Side-chain edits in an antibody against a VRR-NUC domain-containing protein

The target was a VRR-NUC domain-containing protein with this sequence: MVGPQMRGCDMTRRETYIEAKVCHYAHNKGWRQRKMQFIGRRGCPDRWFMRANGELIIIEFKDPNGKLSPHQRREVNWLKDHGFNAHVVDSIEQGRAIFDEWDAEPEE

The starting antibody Fv, numbered sequentially along each of its heavy and light chains, was: VH: QVQLVQSGAEVKKPGASVKVSCKASGYTFLNSRINWVRQAPGQGLEWMGEITIETGGAYYDEKFQGRVTMTRDTSISTAYMELSRLRSDDTAVYYCARVNQFRLKVIDYWGQGTTVTVSS VL: DIQMTQSPSFLSASVGDRVTITCRASQSIFNMLAWYQQKPEKAPKRLIYKASNLASGVPSRFSGSGSGTEFTLTISSLQPEDFATYYCQQYNNLPRTFGQGTKLEIK

Folding the sequences together gives this model.
């Protein structure tokens, strides 16, 4: 049963809609998703997608017209630079592509 | 098709620096990471570090921290590795290798290698 | 840092033999392990990723198995072109680390 925790984040209505659609798509591909709250730290990407074998995708959702704050930019960049699959997603198409490409065979 | 083409062989003296280039083509350079891996004569592969092309940030193996600098120039799709304070045991073939940013972080393509010889 | 230990370091075998190379991680890397083949004076070539997935264009005589800390690469029937050095690599953690290599030579 999907509880209230499956709703999108409490940002703009468009951002919330994008997040909800992408979370639903990831769920149908077998990903467990959680909204993470980082006590004492601002700007952390807060939607985590987890699957077996330690697979982790971290996404910060934005309205297409929204900008990352300096804190958010620093946090996302740190994650990318340290080997995490961190992304900023501002469209449903972009979000779905991340999951579609995850299991695709690497280009040869 | 994906290609990584490296700069030519280098001969250096101890104490010098070397900068190896790696020009990428056949894919969107910004959507990748470049790893640098070296191999001393008759030895195995040794991972040196990884640069995230989108951010320019790099992660270095502790063994090379303080001596290695990895950079890129996105306008010409080129990554660089500079190793300073060279010593004879830095003699090796240096490879650049692509890791796709959106995939499982596995190396999928290798450059041809650049031989660096450090001798007095 | 995650240590990757390959065994054997050296293997002598004949065309047609079945060979197995093992790779052990010092801590769990789940299935985030790749196998590379390297011939003399050439760059490495990826054979297997995610422990068991065969890379495009790699002959089906190559297979991989394992998860957690123990992994194997198997060549079911050696061909002349398979004599090379083989490396495992974990890519679960930074720094990414290679095994020390297994040199497979003709008997």
């Amino acid at each position: 049963m999907v509880g209230p925790q499956m709703r999108g984040c409490d940002m703009t209505r468009r951002e919330t809609y994008i997040e909800a659609k992408v979370c639903h798509y990831a769920h149908n591909k077998g990903w467990r998703q959680r909204k993470m709250q980082f006590i004492g730290r601002r700007g952390c990407p807060d939607r985590w997608f987890m699957r077996a074998n330690g697979e982790l995708i971290i996404i910060e959702f934005k309205d297409p017209n929204g900008k990352l704050s300096p804190h958010q930019r620093r946090e996302v960049n740190w994650l990318k630079d340290h080997g995490f699959n961190a992304h900023v997603v501002d469209s449903i198409e972009q979000g779905r592509a991340i999951f579609d490409e995850w299991d695709a065979e690497p280009e040869e | 098709q994906v290609q990584l083409v490296q700069s030519g062989a280098e001969v250096k003296k101890p104490g010098a620096s070397v900068k190896v280039s790696c020009k990428a083509s056949g894919y969107t350079f910004l959507n990748s990471r470049i790893n640098w891996v070296r191999q001393a004569p008759g030895q195995g592969l040794e991972w040196m570090g990884e640069i995230t092309i989108e951010t320019g940030g790099a992660y270095y193996d502790e063994k090379f921290q303080g001596r290695v600098t990895m950079t890129r120039d996105t306008s010409i799709s080129t990554a660089y590795m500079e190793l300073s304070r060279l010593r004879s045991d830095d003699t090796a073939v240096y490879y650049c290798a692509r890791v796709n940013q959106f995939r499982l972080k596995v190396i999928d393509y290798w450059g041809q290698g650049t031989t660096v010889t450090v001798s007095s | 840092d995650i240590q990757m230990t390959q065994s054997p370091s050296f293997l002598s075998a004949s065309v047609g033999d079945r060979v197995t190379i093992t790779c052990r991680a010092s801590q769990s890397i789940f299935n985030m392990l790749a196998w590379y083949q390297q011939k003399p004076e050439k760059a490495p070539k990826r054979l297997i990723y995610k422990a068991s997935n065969l890379a495009s264009g790699v002959p089906s005589r190559f297979s991989g198995s394992g998860s957690g800390t123990e992994f194997t690469l198997t060549i079911s029937s050696l061909q002349p072109e398979d004599f090379a050095t083989y490396y495992c690599q974990q890519y679960n953690n930074l720094p990414r680390t290679f095994g020390q290599g297994t040199k497979l030579e003709i008997k």

All structures and binding outcomes here were predicted by computation, and none was measured in an experiment.

The first variant carried light Tyr49Trp, at a framework position where the tyrosine rested against target Glu105 and Pro106. It was expected to bind about as well as the starting design, which remained the running best. The tryptophan lay against target Asp103, Ala104 and Pro106 and formed a hydrogen bond to Glu105. Either aromatic ring could apparently cover the proline, and the wider reach of the larger one brought no clear benefit.

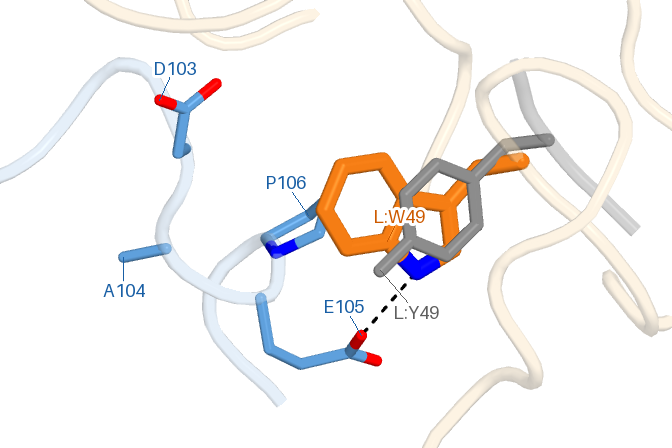
Light Tyr49Trp is shown with the old side chain in gray, the new one in orange, and target Asp103, Ala104, Glu105 and Pro106 in blue. Only one of the repeated predictions is pictured each time, with dashes for its possible hydrogen bonds; the text counts only contacts that most of the models share.

Heavy Val106Ile enlarged a CDR-H3 residue that had no consistent contact with the target. Predicted binding was essentially unchanged, and the valine was kept. The isoleucine found no lasting contact either, which probably explains why the extra carbon made so little difference.

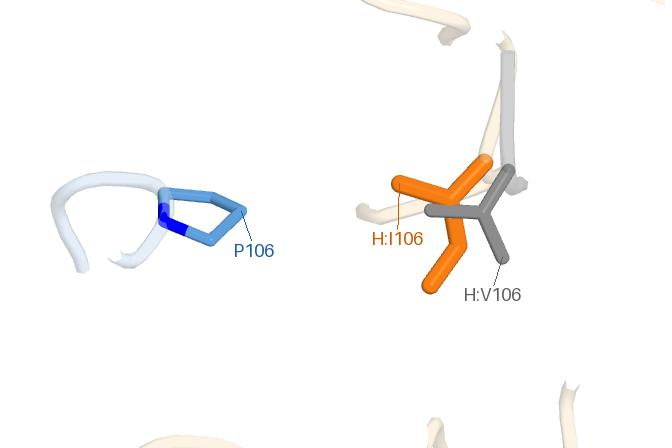
Heavy Val106Ile is shown with target Pro106.

Light Tyr49Lys replaced the ring lying against target Glu105 and Pro106 with a flexible, positively charged chain. This variant was expected to be a weaker binder than the running best and was set aside. It could not be placed reliably on the target, so its contacts were unknown. Although lysine might seem a natural partner for a glutamate, the comparison with tyrosine and tryptophan suggested that a broad, flat surface mattered more here than charge.

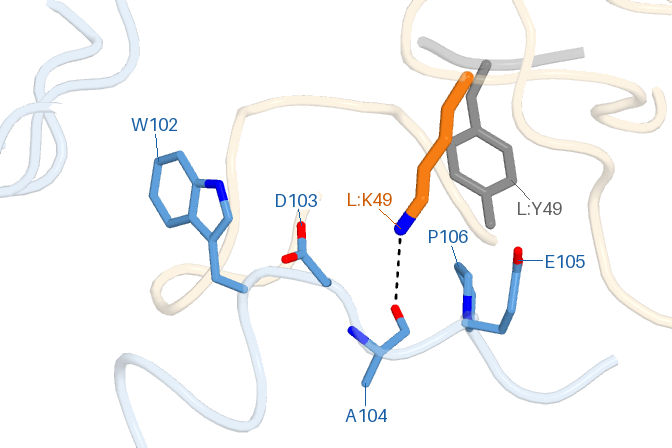
Light Tyr49Lys appears beside the target stretch from Trp102 to Pro106.

In CDR-H2, heavy Thr55Ile altered a threonine that touched target Asn77 and Lys80 and formed a hydrogen bond to Asp81, all in a helix. The result was expected to be a weaker binder, so the threonine stayed. The geometry of the new complex was uncertain. Isoleucine branches as threonine does but is larger and has no hydroxyl, so it may have crowded the helix while depriving the aspartate of a partner.

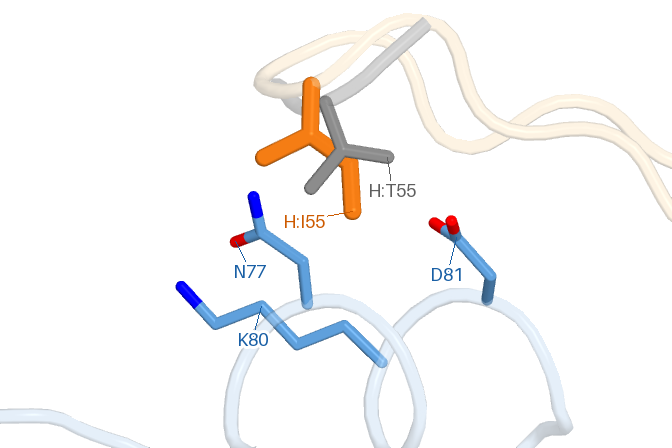
Heavy Thr55Ile is overlaid on the earlier design's pose, near target Asn77, Lys80 and Asp81.

The next variant combined heavy Arg98His/light Ala55Asn. The arginine, in CDR-H3, formed a salt bridge with target Glu107, while the alanine, in CDR-L2, had no regular partner on the target. Expected to be a stronger binder, this variant became the running best, and both edits were carried forward. Neither new residue made a stable target contact. Heavy Arg103, however, gave up its contacts with target Ala104 and gained salt bridges to target Glu101 and Glu107. The benefit may therefore have been indirect, through a better placement of that arginine, but this comparison could not assign it to either edit.

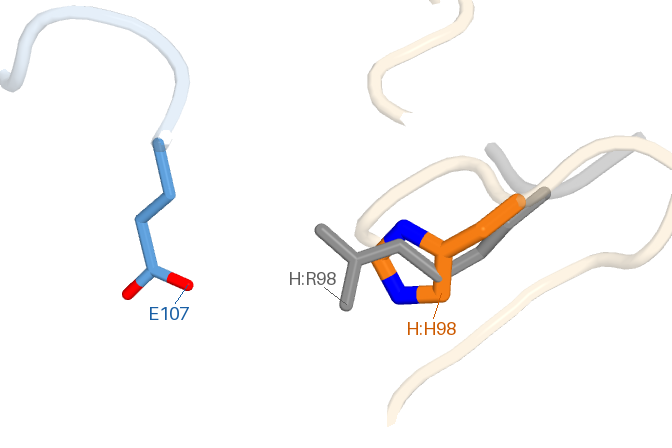
Heavy Arg98His is shown with target Glu107.

Light Tyr49Lys/Leu94Met changed both the tyrosine lying on target Glu105 and Pro106 and a CDR-L3 leucine that touched target His82. The pair was expected to give a weaker binder than the running best and was dropped. No dependable arrangement of the complex emerged. Since the lysine had already been unfavorable alone, it could have accounted for the loss, and little could be concluded about the methionine.

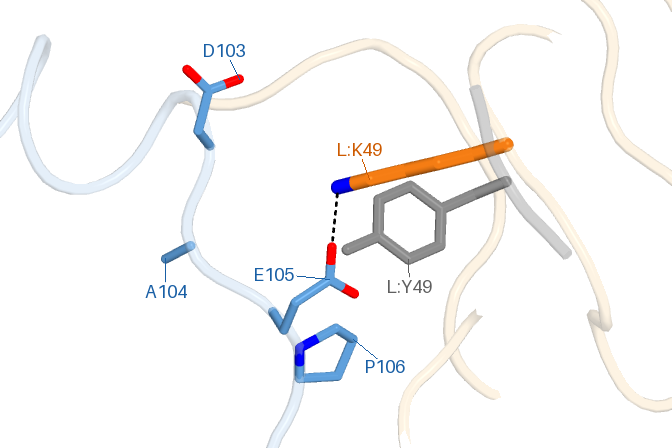
Light Tyr49Lys is drawn with target Asp103, Ala104, Glu105 and Pro106.

Light Phe30Asn/Tyr49Asn exchanged two aromatic rings for small amides. The phenylalanine, in CDR-L1, lay over target Asn53 and Gly54, and the tyrosine over target Glu105 and Pro106. A much weaker binder was expected, and both rings were retained. The variant's position on the target was too doubtful for its contacts to be read. Removing broad packing surfaces from two separate target loops was a plausible cause, although the share of each edit was unknown.

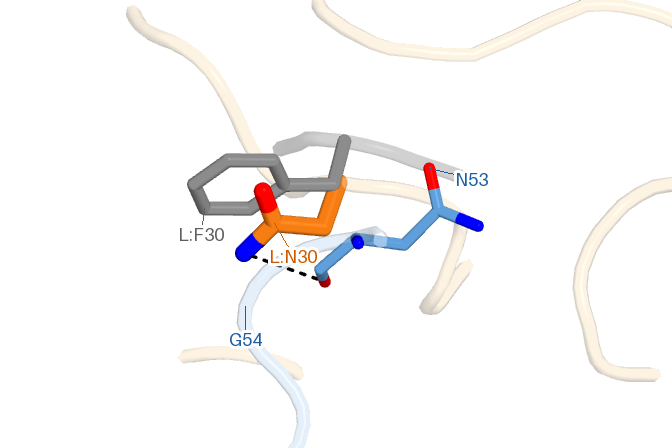
Light Phe30Asn appears next to target Asn53 and Gly54.

Light Leu94Asn put a polar side chain of similar size in place of the leucine that leaned on target His82. This variant was expected to be a weaker binder and was not kept. The asparagine made no persistent contact with the target. Leucine probably offered the histidine ring a nonpolar surface that an amide, which interacts readily with water, could not replace.

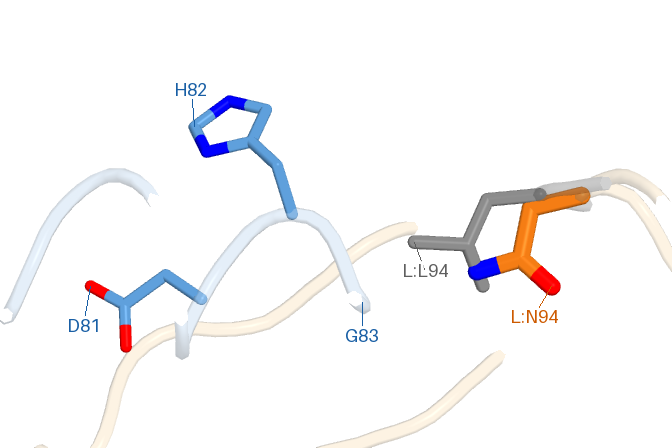
Light Leu94Asn is shown with target Asp81, His82 and Gly83.

Heavy Arg33Tyr changed a CDR-H1 arginine that donated hydrogen bonds to the backbone of target Lys80 and Phe84. The edit was expected to make a stronger binder and was adopted into the running best. Tyrosine kept the bond to the target Lys80 backbone but not the one to Phe84, so the contacts alone did not explain the gain. One possibility is that a neutral, less flexible side chain cost less to bury and hold in place against the helix.

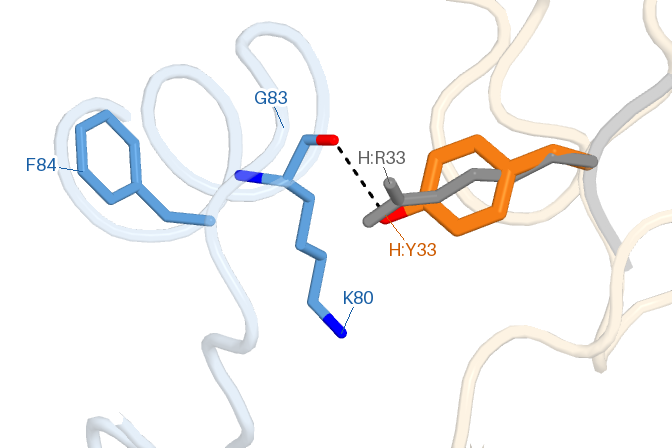
Heavy Arg33Tyr is drawn beside target Lys80, Gly83 and Phe84.

In light Phe30Trp/Arg96Ile, the ring over target Asn53 and Gly54 was enlarged, and a CDR-L3 arginine that only grazed target Gly83 became nonpolar. The combination was expected to be a weaker binder, and neither edit went forward. Tryptophan touched target Asn53 but no longer Gly54, the isoleucine had no settled contact, and heavy Lys105 lost its hydrogen bond to target Asn85. A poorer fit of the ring or a disturbance of CDR-H3 could have been responsible, and the effects of the two edits could not be separated.

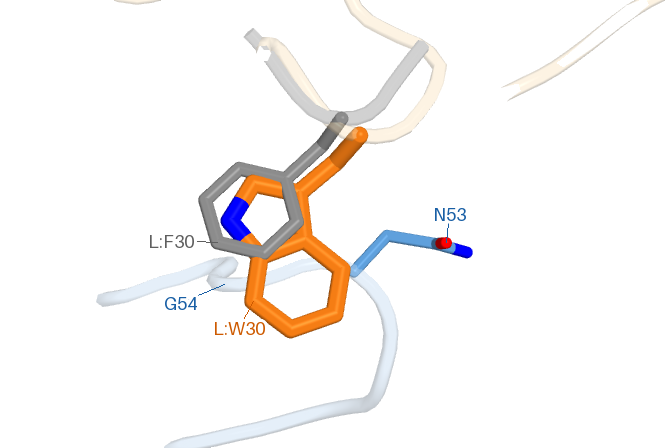
Light Phe30Trp is shown with target Asn53 and Gly54.

Heavy Arg103Ser shortened a long CDR-H3 side chain. In the running best at this stage, the arginine touched target Glu101 and Ala104, formed a salt bridge with Glu101, and bonded to the backbone of Glu105 and Pro106. The variant was expected to be a comparable binder, so the running best stood. Serine formed a hydrogen bond to the backbone of target Glu101, and heavy Val2 came against target Glu108. These contacts may have offset the losses, or the arginine may have contributed little in this arrangement.

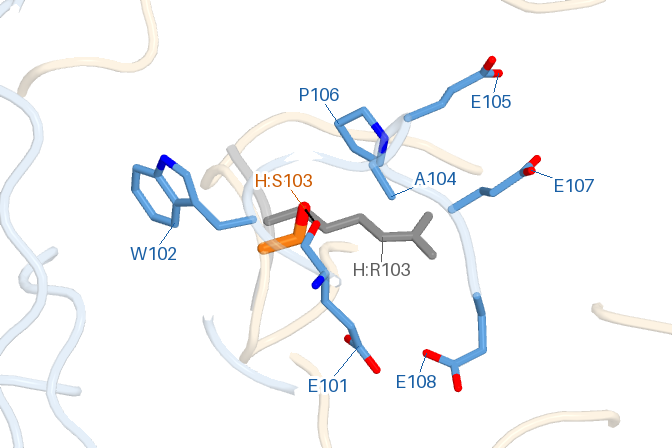
Heavy Arg103Ser appears with target Glu101, Trp102 and the stretch from Ala104 to Glu108.

Heavy Leu104Ile moved the branch point of a CDR-H3 side chain that rested on target Trp102. This variant was expected to be a stronger binder and took over as the running best. Isoleucine reached target Pro106 as well as Trp102. Elsewhere, heavy Tyr109 gained a hydrogen bond to target Glu107 and light Asn55 gained one to the backbone of target Pro106, while light Lys50 lost its salt bridge to target Glu55. The new shape seemed to seat the target's C-terminal tail more snugly against both chains, without any change in side-chain size.

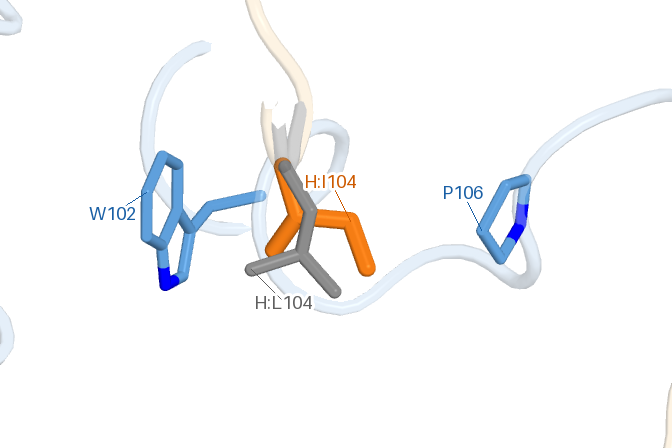
Heavy Leu104Ile is drawn with target Trp102 and Pro106.

Heavy Arg103Glu reversed the charge of the arginine, which now formed salt bridges with both target Glu101 and Glu107 and bonded to the backbone of Glu105. The variant was expected to be a far weaker binder and was discarded. Its binding arrangement could not be predicted with confidence. The likeliest reason for the loss was electrostatic, since a carboxylate among these acidic target residues would turn attraction into repulsion.

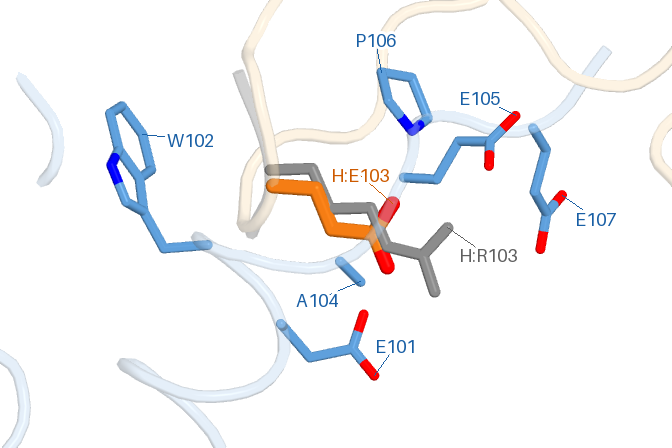
Heavy Arg103Glu is superimposed on the earlier design's pose, with target residues including Glu101, Glu105 and Glu107.

Heavy Gly57Ile/Asn100Val introduced two branched, nonpolar residues. The glycine, in CDR-H2, just brushed target Asp81, and the asparagine, in CDR-H3, had no sustained target contact. Together the edits were expected to produce a much weaker binder, leaving the running best unchanged. There was no trustworthy model of the new interface, and the sparse original contacts did not explain so large an effect. Isoleucine may have lacked room where glycine fitted, or either edit may have distorted its loop.

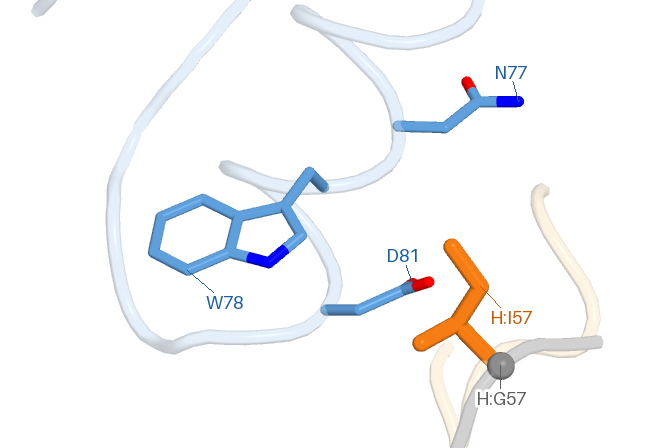
Heavy Gly57Ile is laid onto the earlier design's pose beside target Asn77, Trp78 and Asp81.

Heavy Arg103Lys/Ile104Thr preserved the charge at one position and the branching at the next. The arginine had engaged target Glu101, Glu107 and the Glu105 backbone, and the isoleucine target Trp102 and Pro106. This variant was expected to be a weaker binder and was not retained. Lysine kept the links to target Glu101 and Glu105 and touched Ala104 and Pro106, but made no salt bridge to Glu107, while threonine touched only Trp102. Heavy Tyr109 and light Arg46 also lost hydrogen bonds to the target's tail. New contacts of heavy Asp108 with target Pro106 and light Lys50 with target Glu55 apparently did not compensate. Either edit could have loosened the hold on the tail.

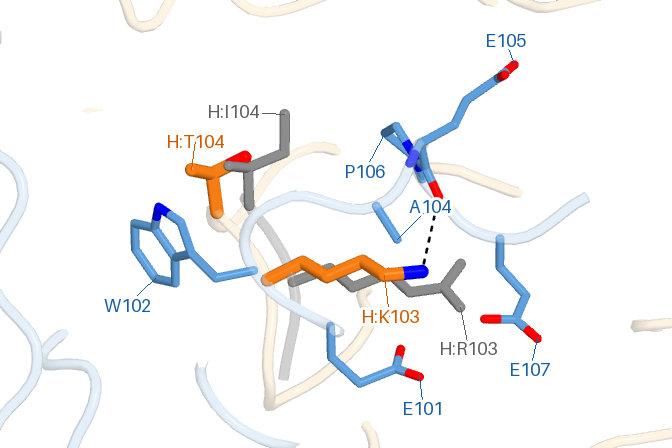
Heavy Arg103Lys/Ile104Thr is shown with target Glu101, Trp102 and the stretch from Ala104 to Glu107.

Heavy Arg103Ser was then tried in the background containing heavy Ile104, where the arginine bridged target Glu101 and Glu107 and bonded to the Glu105 backbone. Here it was expected to give a weaker binder, and the arginine stayed. Serine again bonded to the target Glu101 backbone, and heavy Asn100 gained a bond to the same residue. However, heavy Phe102 lost contact with target Ile98, and heavy Tyr109 lost its bond to target Glu107. When this edit had been neutral, the arginine had lacked the salt bridge to target Glu107, so there was probably more to lose now. The effect of an edit can thus depend on its neighbors.

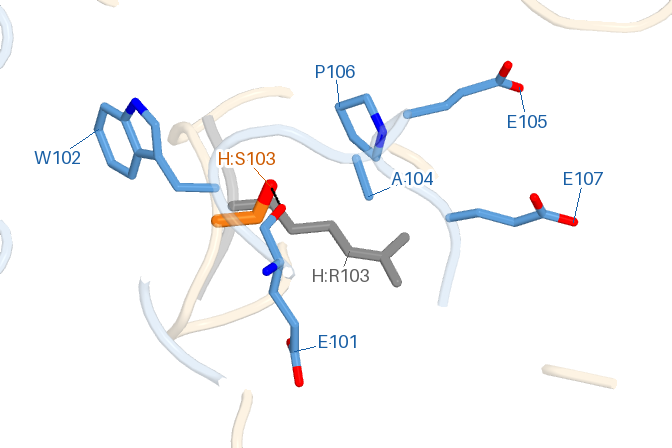
Heavy Arg103Ser is drawn among target Glu101, Trp102 and residues Ala104 to Glu107.

Light Asn55Ala restored the starting residue at a position where the asparagine now formed a hydrogen bond to the backbone of target Pro106. The reversion was expected to be a weaker binder, so the asparagine was kept. Alanine made no lasting contact, heavy Arg103 lost its salt bridge to target Glu107, and light Arg46 lost its bond to that residue's backbone. The asparagine therefore appeared to help position the tail for other side chains in this background. Its original companion, heavy Arg98His, was never tested alone.

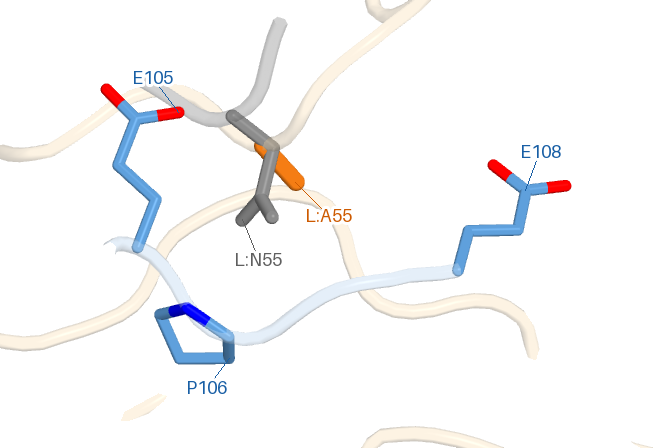
Light Asn55Ala is shown with target Glu105, Pro106 and Glu108.

The best design overall carried heavy Arg33Tyr/Arg98His/Leu104Ile and light Ala55Asn, and it was expected to be a far stronger binder than the start. Its interface was predicted with confidence, and its sequence was: VH: QVQLVQSGAEVKKPGASVKVSCKASGYTFLNSYINWVRQAPGQGLEWMGEITIETGGAYYDEKFQGRVTMTRDTSISTAYMELSRLRSDDTAVYYCAHVNQFRIKVIDYWGQGTTVTVSS VL: DIQMTQSPSFLSASVGDRVTITCRASQSIFNMLAWYQQKPEKAPKRLIYKASNLNSGVPSRFSGSGSGTEFTLTISSLQPEDFATYYCQQYNNLPRTFGQGTKLEIK

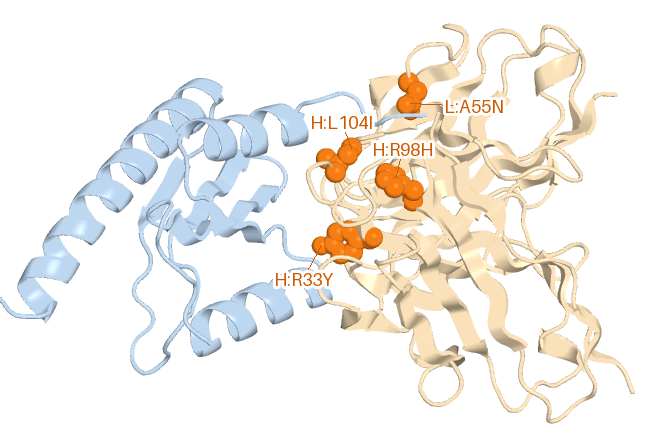
The whole final complex is shown with the target in pale blue, the binder in pale orange, and the side chains that differ from the start as orange spheres.

Against this target, the predictions favored a binder that held the acidic C-terminal region with a mixture of charge, nonpolar packing and backbone hydrogen bonds. That meant arginine at heavy 103 to span target Glu101 and Glu107, isoleucine at heavy 104 to cover target Trp102 and Pro106, an aromatic ring at light 49 against the same proline, and asparagine at light 55 to bond to its backbone. Heavy Phe102, heavy Tyr109 and light Arg46 also contacted this region, although they were never varied.

Around the target helix bearing Lys80, Asp81 and His82, the predictions favored tyrosine at heavy 33, the small hydroxyl-bearing threonine at heavy 55 and the nonpolar leucine at light 94. The edits to avoid were a negative charge at heavy 103, lysine in place of the ring at light 49, a bulkier nonpolar residue at heavy 55 and a polar amide at light 94. On the less certain evidence of paired edits, the predictions also favored keeping light Phe30 over target Asn53 and Gly54, and leaving heavy Gly57, heavy Asn100 and light Arg96 in place even though they had little or no contact with the target.